Designing an antibody Fv against a DUF465 protein

Our target was a DUF465 domain-containing protein from Alphaproteobacteria. The site lay almost entirely on helices, where many charged residues surrounded a few hydrophobic ones.

The target sequence: MGLEKIGEKLDRYFNRLEQGKAAKIKPNHVEKVISKLRAKQKLLQEELGSAEKPSKKTRLESKLATVSEQIERAEWLLEKIVD

The starting heavy and light variable domains: VH: EVQLVESGGGLVQPGGSLRLSCAASGFKLKFSSMNWVRQAPGKGLEWVGEIGSELREPTTHYAESVKGRFTISRDDSKNSLYLQMNSLKTEDTAVYYCARSLTSVRYKGRPIAIDFPWGQGTTVTVSS VL: DIVMTQTPLSLSVTPGQPASISCKSSQSLLAINGRIKLNWVLQKPGQSPQRLIYEASYRFSGVPDRFSGSGSGTDFTLKISRVEAEDVGVYYCMQRIEGITFGQGTKLEIK

In silico complex, binder last:
């Protein structure tokens, strides 16, 4: 599952929140998204640590920045939907 | 309503110790990175340190001026933050605030943020 | 450590006139994810600090639109288009890219 699709899923959750439908967002579903994102982050960090070419490092750093952004969005969302 | 309430301040001699508490209400501390910030009389704001949330990275970071002497801890089950201050010096005299780290995220191409009021502070006076 | 330098350190402004406060950081505050880790904080007399601006240019809810922030990288500006009596206090810029560092503060007074 690509980062773009995860971002789209989070956008749909944010749309529900904006519409006042926070109760339609299950915390455990957001927690699963966070778990998947952290797994991707770990793999990318390992790949970056072994990368030698500057162009590959730049691509991996960009992907890590995207993953970090989505984790932040998901954690923010989780806080807004739990009591 | 969201509140942060600091307590435990007082008068202490140089070399002494003091423990400050920060009680949070109206939100769950476990989602938050938290800071201690101080303000000496007539002076500006000075960051003391930060503790990460247990969801992310519960590591601590300190300003150089307090490193080795101060320890930040948290008890999320009690929704409380603590500052243990040892080997106190007169320059540690200040009002101490706890504050939640700003959390902002992007939505529809712009950042949105959750903000929480600072506490009212607790006064620590280090004097012979 | 990142050094935050504010200018001026003191302002005295006639009500209704504009004010401008500069903040320079010793290092870029642009994070890898494109976020600008610069906030503005106001401490009114006798009160706890309150946040005004996040990510250099975005107002927190309840902050009047006469406050605006700009800048990226190392040079930042807070502007008040028409100063009112309630705006008195000390303004701090604050970086969040590596720990937290405040500027020295700019005291705003009314003439």
């Amino acid at each position: 599952m690509g980062l773009e699709k995860i971002g789209e899923k989070l956008d749909r959750y944010f749309n529900r929140l904006e519409q006042g439908k926070a109760a339609k967002i299950k915390p455990n579903h957001v927690e699963k998204v966070i778990s998947k994102l952290r797994a991707k982050q770990k793999l990318l960090q390992e790949e970056l640590g072994s990368a030698e070419k500057p162009s590959k490092k730049t691509r991996l750093e960009s992907k890590l920045a995207t993953v970090s952004e989505q984790i932040e969005r998901a954690e923010w969302l989780l806080e807004k939907i739990v009591d | 309503e969201v509140q942060l309430v600091e307590s435990g301040g007082g008068l202490v001699q140089p070399g002494g110790s003091l423990r400050l508490s920060c009680a949070a209400s109206g939100f769950k501390l476990k989602f938050s990175s938290m800071n201690w910030v101080r303000q000496a009389p007539g002076k500006g704001l000075e960051w003391v340190g930060e503790i990460g949330s247990e969801l992310r990275e519960p590591t601590t970071h300190y300003a150089e001026s307090v490193k080795g002497r101060f320890t930040i801890s948290r008890d999320d089950s009690k929704n409380s933050l603590y500052l243990q201050m040892n080997s106190l010096k007169t320059e540690d005299t200040a009002v101490y605030y706890c504050a939640r780290s700003l959390t902002s995220v992007r939505y529809k191409g712009r950042p949105i943020a959750i903000d929480f009021p600072w506490g009212q502070g607790t006064t620590v006076t280090v004097s012979s | 450590d990142i050094v935050m330098t504010q200018t001026p350190l003191s302002l005295s402004v006639t009500p209704g006139q504009p004010a401008s406060i500069s903040c320079k950081s010793s290092q870029s505050l642009l994070a890898i994810n494109g976020r600008i880790k610069l906030n503005w904080v106001l401490q009114k007399p006798g009160q706890s600090p309150q946040r005004l601006i996040y990510e250099a240019s975005y107002r927190f809810s309840g902050v009047p639109d006469r406050f605006s922030g700009s800048g990226s990288g190392t040079d930042f500006t807070l502007k008040i288009s028409r100063v009112e009596a309630e705006d008195v206090g000390v303004y701090y810029c604050m970086q969040r890219i590596e720990g937290i560092t405040f500027g020295q503060g700019t005291k705003l007074e009314i003439k």

Residues are numbered sequentially along each chain, without an antibody numbering scheme. Every structure and binding effect here was inferred by computation, and none was measured.

Trial 1. We began with heavy Thr103Leu + Tyr107Trp + Lys108Arg, all in CDR-H3. The starting antibody could not be placed reliably, so the old contacts were unknown. The substitutions seemed to leave predicted affinity higher, and this became the working design. Heavy Leu103 lay against target Glu75 and Trp76, while heavy Trp107 covered target Asp11, Phe14 and Asn15. Heavy Arg108 hydrogen-bonded to target Asn15 and formed a salt bridge with Glu18. Added nonpolar surface and charge pairing probably helped, though no one substitution could be credited.

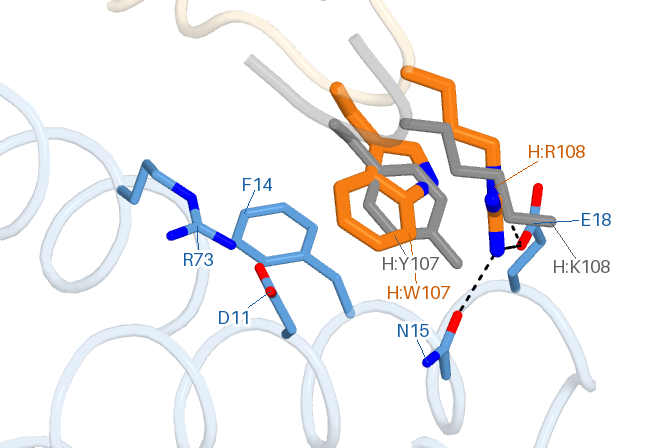
Heavy Tyr107Trp + Lys108Arg near target Asp11, Phe14, Asn15 and Glu18, with old side chains gray, new ones orange and target residues blue. Dashes in these pictures mark polar contacts in a single prediction; the description keeps to bonds found in a majority of the models.

Trial 2. Heavy Leu103Glu + Trp107Glu replaced the residues resting on the target's Trp76 and Phe14 patches. The computed binding verdict was strongly unfavorable. No dependable pose remained, plausibly because carboxylates had replaced hydrophobic surface beside target Glu75 and Asp11.

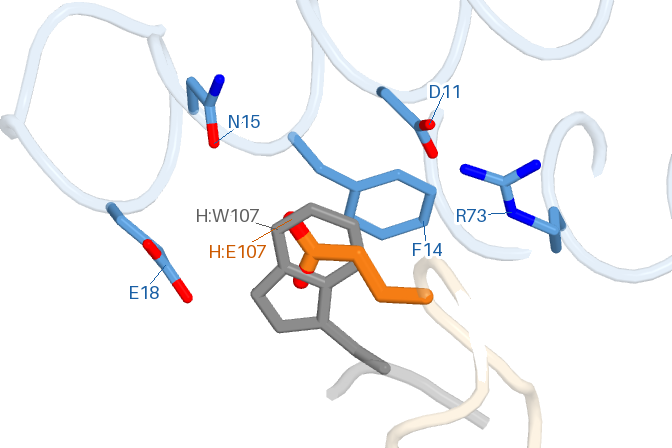
Heavy Trp107Glu with target Asp11, Phe14, Asn15 and Glu18.

Trial 3. Heavy Arg56Asp + Leu103Tyr changed a CDR-H2 arginine paired with target Glu75, along with the leucine on Glu75 and Trp76. Computed against the working design, the outcome was sharply negative for binding. The antibody no longer docked convincingly. The aspartate may have repelled Glu75, or the tyrosine may have been too bulky.

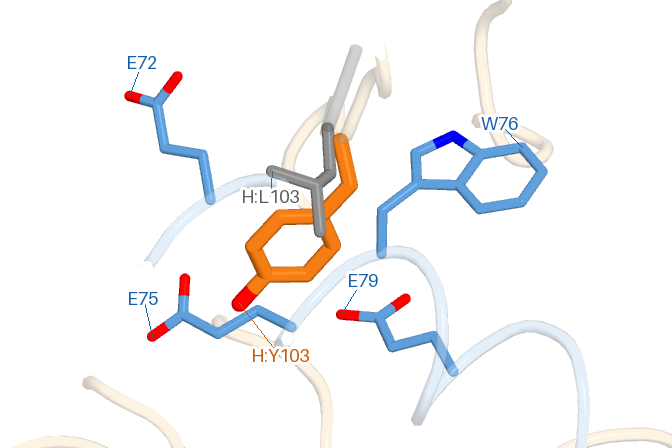
Heavy Leu103Tyr, laid onto the earlier pose, with target Glu72, Glu75, Trp76 and Glu79.

Trial 4. Next came heavy Gly26Leu + Ser32Thr + Ile112His. The two CDR-H1 residues had grazed target Asp83 and Glu79, respectively, and the CDR-H3 isoleucine had held target Trp76 through packing and a backbone hydrogen bond. With these substitutions, predicted affinity slipped. Heavy His112 kept both interactions, but heavy Leu26 found no steady partner, and packing on target Val82 and Glu72 was lost elsewhere. The contacts did not single out a cause.

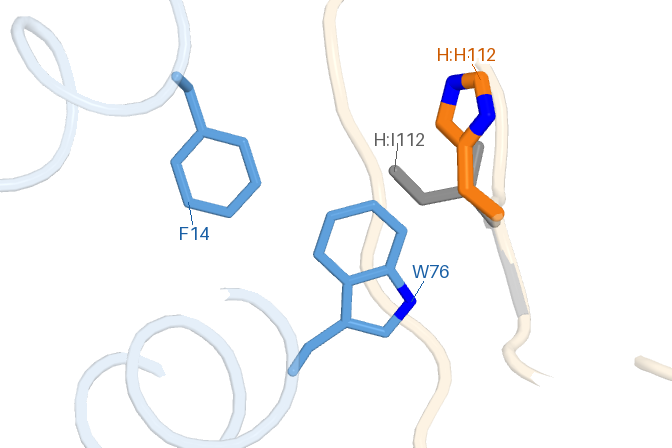
Heavy Ile112His with target Phe14 and Trp76.

Trial 5. In heavy Lys28Glu + Phe31Arg + Arg56Gln, the lysine had touched target Val82, the phenylalanine had covered Glu31, Leu78 and Val82, and the arginine had paired with Glu75. The set appeared to leave modelled affinity about where it was, and it was not carried forward. Heavy Arg31 still reached target Leu78 and Val82, while the other two disengaged. A new salt bridge from heavy Glu57 to target Lys42 may have compensated.

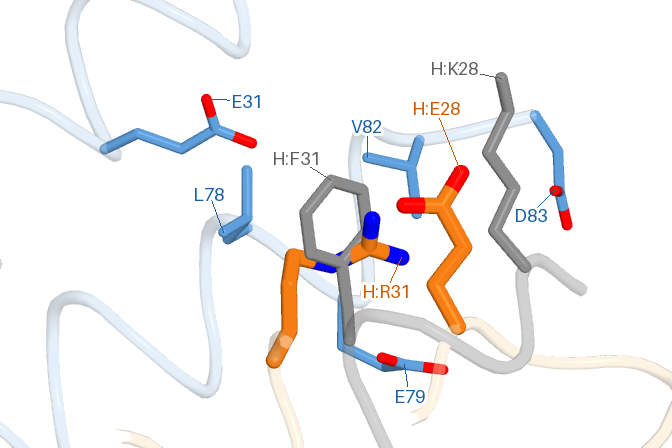
Heavy Lys28Glu + Phe31Arg with target Glu31, Leu78 and Val82.

Trial 6. Heavy Leu55Asp + Leu103Ser exchanged two leucines. The first, in CDR-H2, had contacted target Ile34 and Leu78 and made a backbone hydrogen bond to Arg38; the second had rested on Glu75 and Trp76. The predicted verdict on binding was unfavorable. No reliable pose emerged, suggesting that small polar groups could not replace the packing of one or both leucines.

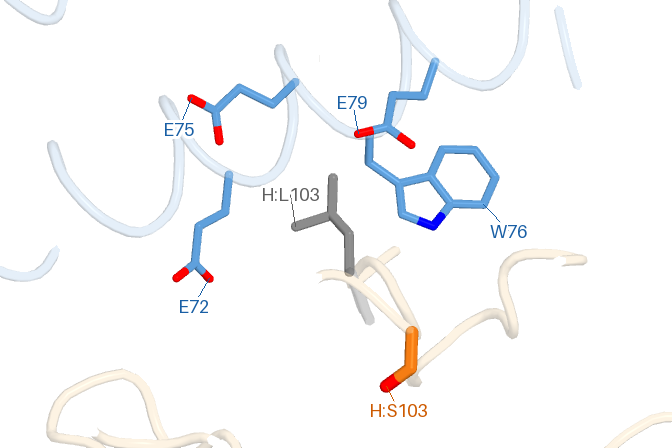
Heavy Leu103Ser, laid onto the earlier pose, with target Glu72, Glu75, Trp76 and Glu79.

Trial 7. Heavy Leu103Thr + light Lys37Asp restored the original threonine beside target Glu75 and Trp76 and changed a CDR-L1 lysine that had no lasting contact. The computed comparison came out negative for binding. Heavy Thr103 only brushed target Glu72, light Asp37 stayed unengaged, and heavy Ile112 lost its hydrogen bond to target Trp76. Losing the leucine was the likelier cause, although the charge reversal could have contributed.

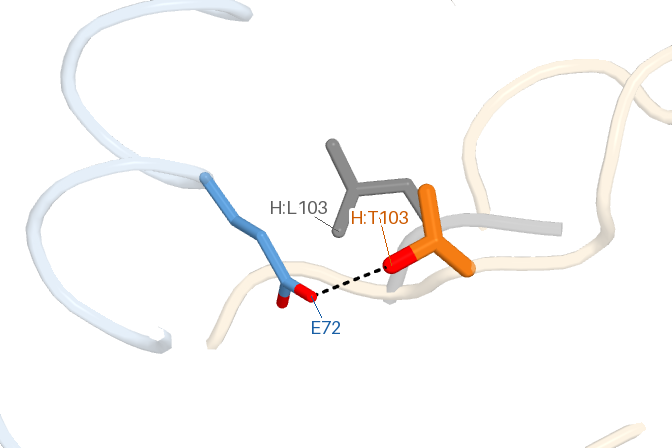
Heavy Leu103Thr with target Glu72, the old binder laid onto the new pose.

Trial 8. Heavy Leu55Val shortened the residue touching target Ile34, Leu78 and Arg38. Here predicted affinity was essentially preserved, and the working design kept its leucine. The valine met target Glu31 and Leu78 without the backbone bond to Arg38, so a smaller hydrophobic group apparently sufficed.

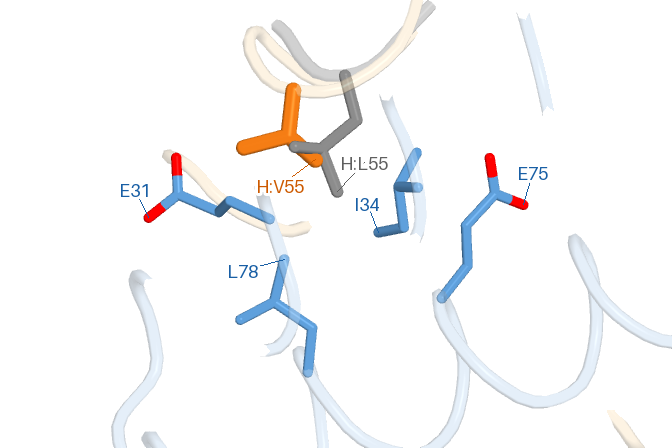
Heavy Leu55Val with target Glu31, Ile34 and Leu78.

Trial 9. Heavy Gly26Asn + Phe31Met + Ile112Val altered the glycine near target Asp83, the ring over Glu31, Leu78 and Val82, and the isoleucine on Trp76. Together they seemed to leave expected affinity far lower. With no trustworthy pose, contacts could not explain why, though reduced packing or lost glycine flexibility was possible.

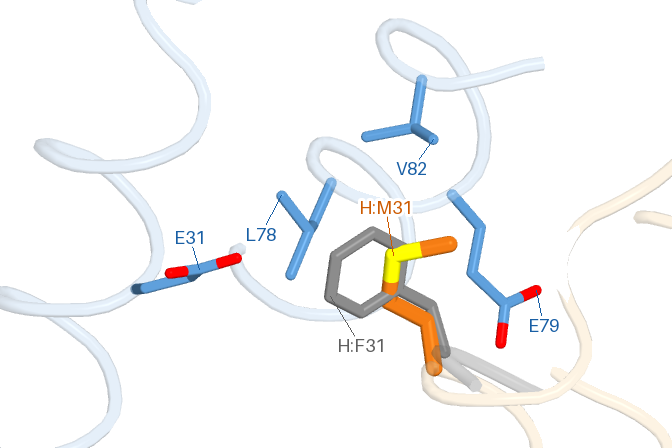
Heavy Phe31Met with target Glu31, Leu78 and Val82.

Trial 10. Heavy Phe31Tyr added a hydroxyl to the ring lying on target Glu31, Leu78 and Val82. The computed binding verdict was favorable, and the tyrosine joined the working design. It kept the packing and hydrogen-bonded to target Glu31, while heavy Trp107 gained contact with target Glu18. This substitution stood alone, so it earned the credit, probably for giving a polar partner to an acid at the edge of a hydrophobic patch.

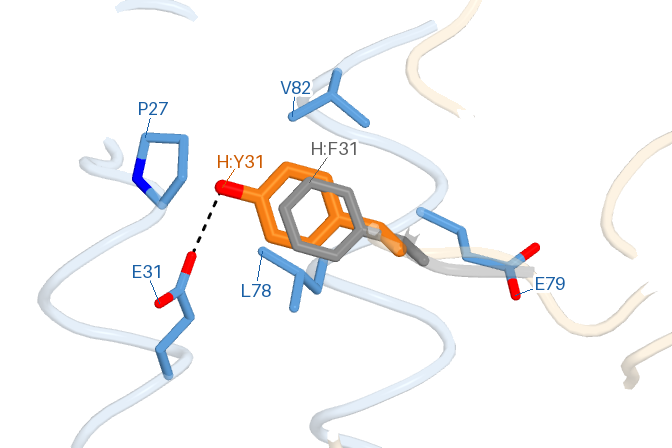
Heavy Phe31Tyr with target Pro27, Glu31, Leu78 and Val82.

Trial 11. Heavy Val105Pro + Ile112Phe changed two CDR-H3 neighbors of target Trp76; the valine had also touched Phe14, Glu72 and Arg73. Against the working design, the modelled outcome was negative for binding. The proline kept only Arg73 and Trp76, and heavy Phe112 and Ile114 lost their packing. New backbone hydrogen bonds elsewhere apparently could not make up for a poorer fit around the target's tryptophan.

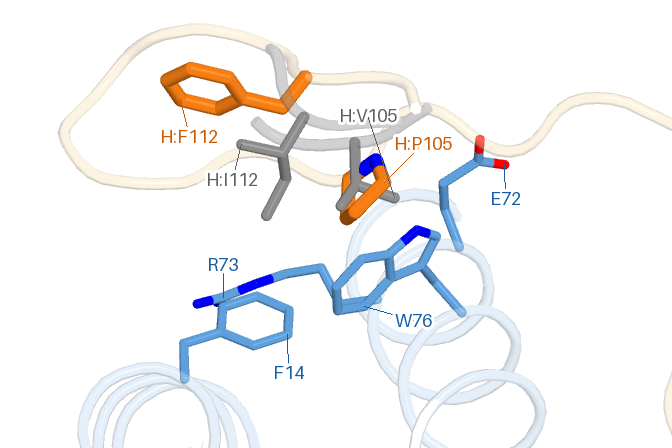
Heavy Val105Pro + Ile112Phe with target Phe14, Glu72, Arg73 and Trp76.

Trial 12. Heavy Gly26Thr + Ser32Asp + Ala113Asp replaced small residues that had skimmed target Asp83, Glu79 and Trp76, respectively. With these in place, predicted affinity fell steeply. The complex had no credible arrangement, perhaps because two more negative charges faced an already acidic helix.

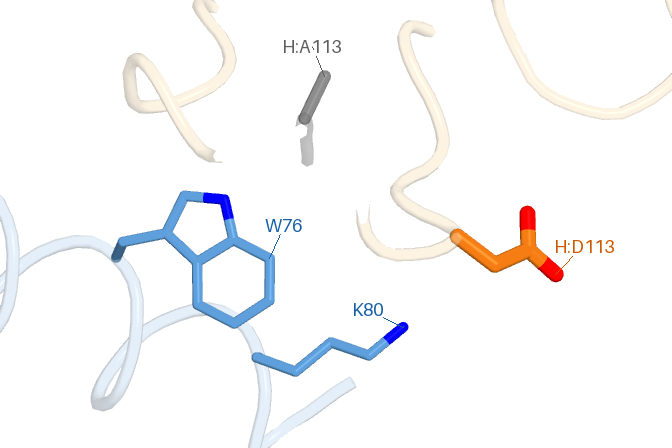
Heavy Ala113Asp, laid onto the earlier pose, with target Trp76 and Lys80.

Trial 13. Heavy Arg56Ser + Arg100Leu exchanged arginines paired with target Glu75 and Asp83. The pair appeared to leave computed affinity lower. Both salt bridges vanished, although hydrogen bonds to target Glu75 and Glu79 formed elsewhere. Since trial 5 had tolerated losing heavy Arg56, heavy Arg100 was the stronger suspect, but it was never changed alone.

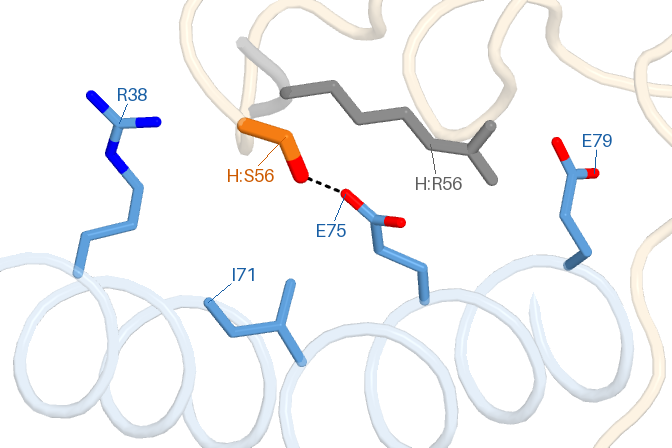
Heavy Arg56Ser with target Arg38, Ile71, Glu75 and Glu79.

Trial 14. Heavy Ala113Phe + Ile114Tyr put rings where the alanine had grazed target Trp76 and the isoleucine had spanned Trp76, Glu79 and Lys80. For predicted binding, the verdict was unfavorable. Heavy Phe113 reached target Trp76, but heavy Tyr114 held no stable contact, and heavy Tyr31 and Arg100 lost their polar links to target Glu31 and Asp83. The added bulk may have shifted the interface.

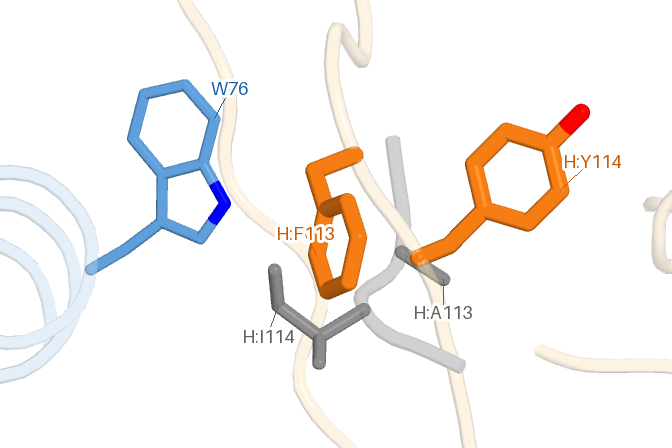
Heavy Ala113Phe + Ile114Tyr with target Trp76, the old binder laid onto the new pose.

Trial 15. In heavy Ser32His + Glu57Gln + Trp107Ser, the serine had brushed target Glu79, the glutamate had no steady partner, and the tryptophan had covered target Asp11, Phe14, Asn15 and Glu18. The computed outcome was strongly negative for binding. Heavy His32 hydrogen-bonded to target Glu79 and Asp83, yet heavy Ser107 kept only a hydrogen bond to target Glu18. Loss of the broad indole surface was the likely reason, consistent with trial 2.

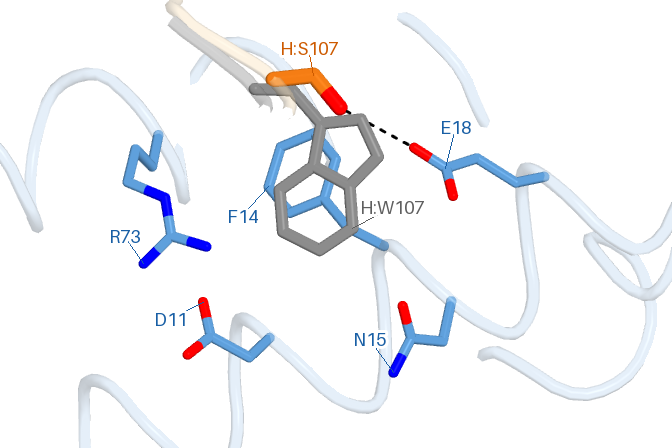
Heavy Trp107Ser with target Asp11, Phe14, Asn15 and Glu18.

Trial 16. Heavy Lys28Val + Pro58Ser changed a lysine that by now scarcely reached target Val82 and a CDR-H2 proline without persistent contact. Predicted affinity climbed, and both substitutions were kept. Heavy Val28 nestled against target Val82, heavy Ser32 hydrogen-bonded to target Glu79, and heavy Glu57 paired with target Arg38. The valine may have improved the hydrophobic match while the serine let its loop adjust, but their effects were not separated.

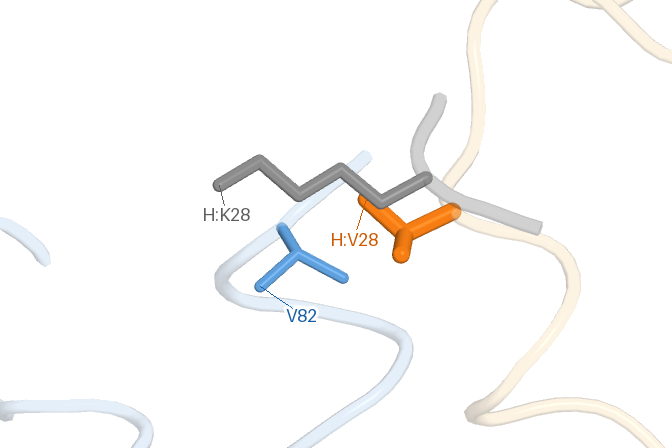
Heavy Lys28Val with target Val82.

The best design overall thus carried heavy Lys28Val + Phe31Tyr + Pro58Ser + Thr103Leu + Tyr107Trp + Lys108Arg, with the light chain unchanged. It was predicted to bind far better than the start, with moderate confidence in its interface.

The final sequences: VH: EVQLVESGGGLVQPGGSLRLSCAASGFVLKYSSMNWVRQAPGKGLEWVGEIGSELRESTTHYAESVKGRFTISRDDSKNSLYLQMNSLKTEDTAVYYCARSLLSVRWRGRPIAIDFPWGQGTTVTVSS VL: DIVMTQTPLSLSVTPGQPASISCKSSQSLLAINGRIKLNWVLQKPGQSPQRLIYEASYRFSGVPDRFSGSGSGTDFTLKISRVEAEDVGVYYCMQRIEGITFGQGTKLEIK

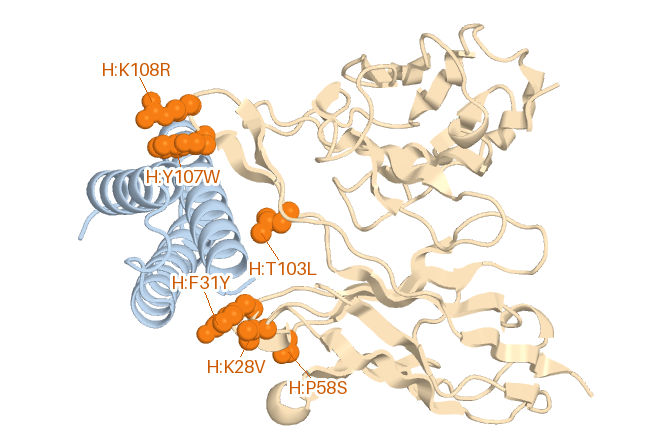
The whole final complex, with the target pale blue, the binder pale orange and side chains that differ from the start as orange spheres.

So what did this target want? The predictions favored a hydrophobic center built from CDR-H3: aliphatic heavy Leu103, Val105, Ile112 and Ile114 around target Trp76, and the large ring of heavy Trp107 over target Phe14. The target's Leu78 and Val82 patch suited a hydrogen-bonding aromatic at heavy 31 and probably a small hydrophobic residue at heavy 28. Nearby, heavy 55 accepted leucine or valine.

Around that center, the favored model paired opposite charges. Heavy Arg100 met target Glu79 and Asp83, heavy Arg108 met Glu18, light Arg35 met Glu72, and heavy Glu57 met Arg38 and Lys42. The bridge from heavy Arg56 to target Glu75 looked more dispensable.

The warnings came from combined substitutions, so each remained tentative. The predictions favored avoiding new acids at heavy 32, 56, 103, 107 and 113, small polar residues at heavy 103 and 107, replacements for heavy Gly26, and proline or bulky rings in the close packing around target Trp76.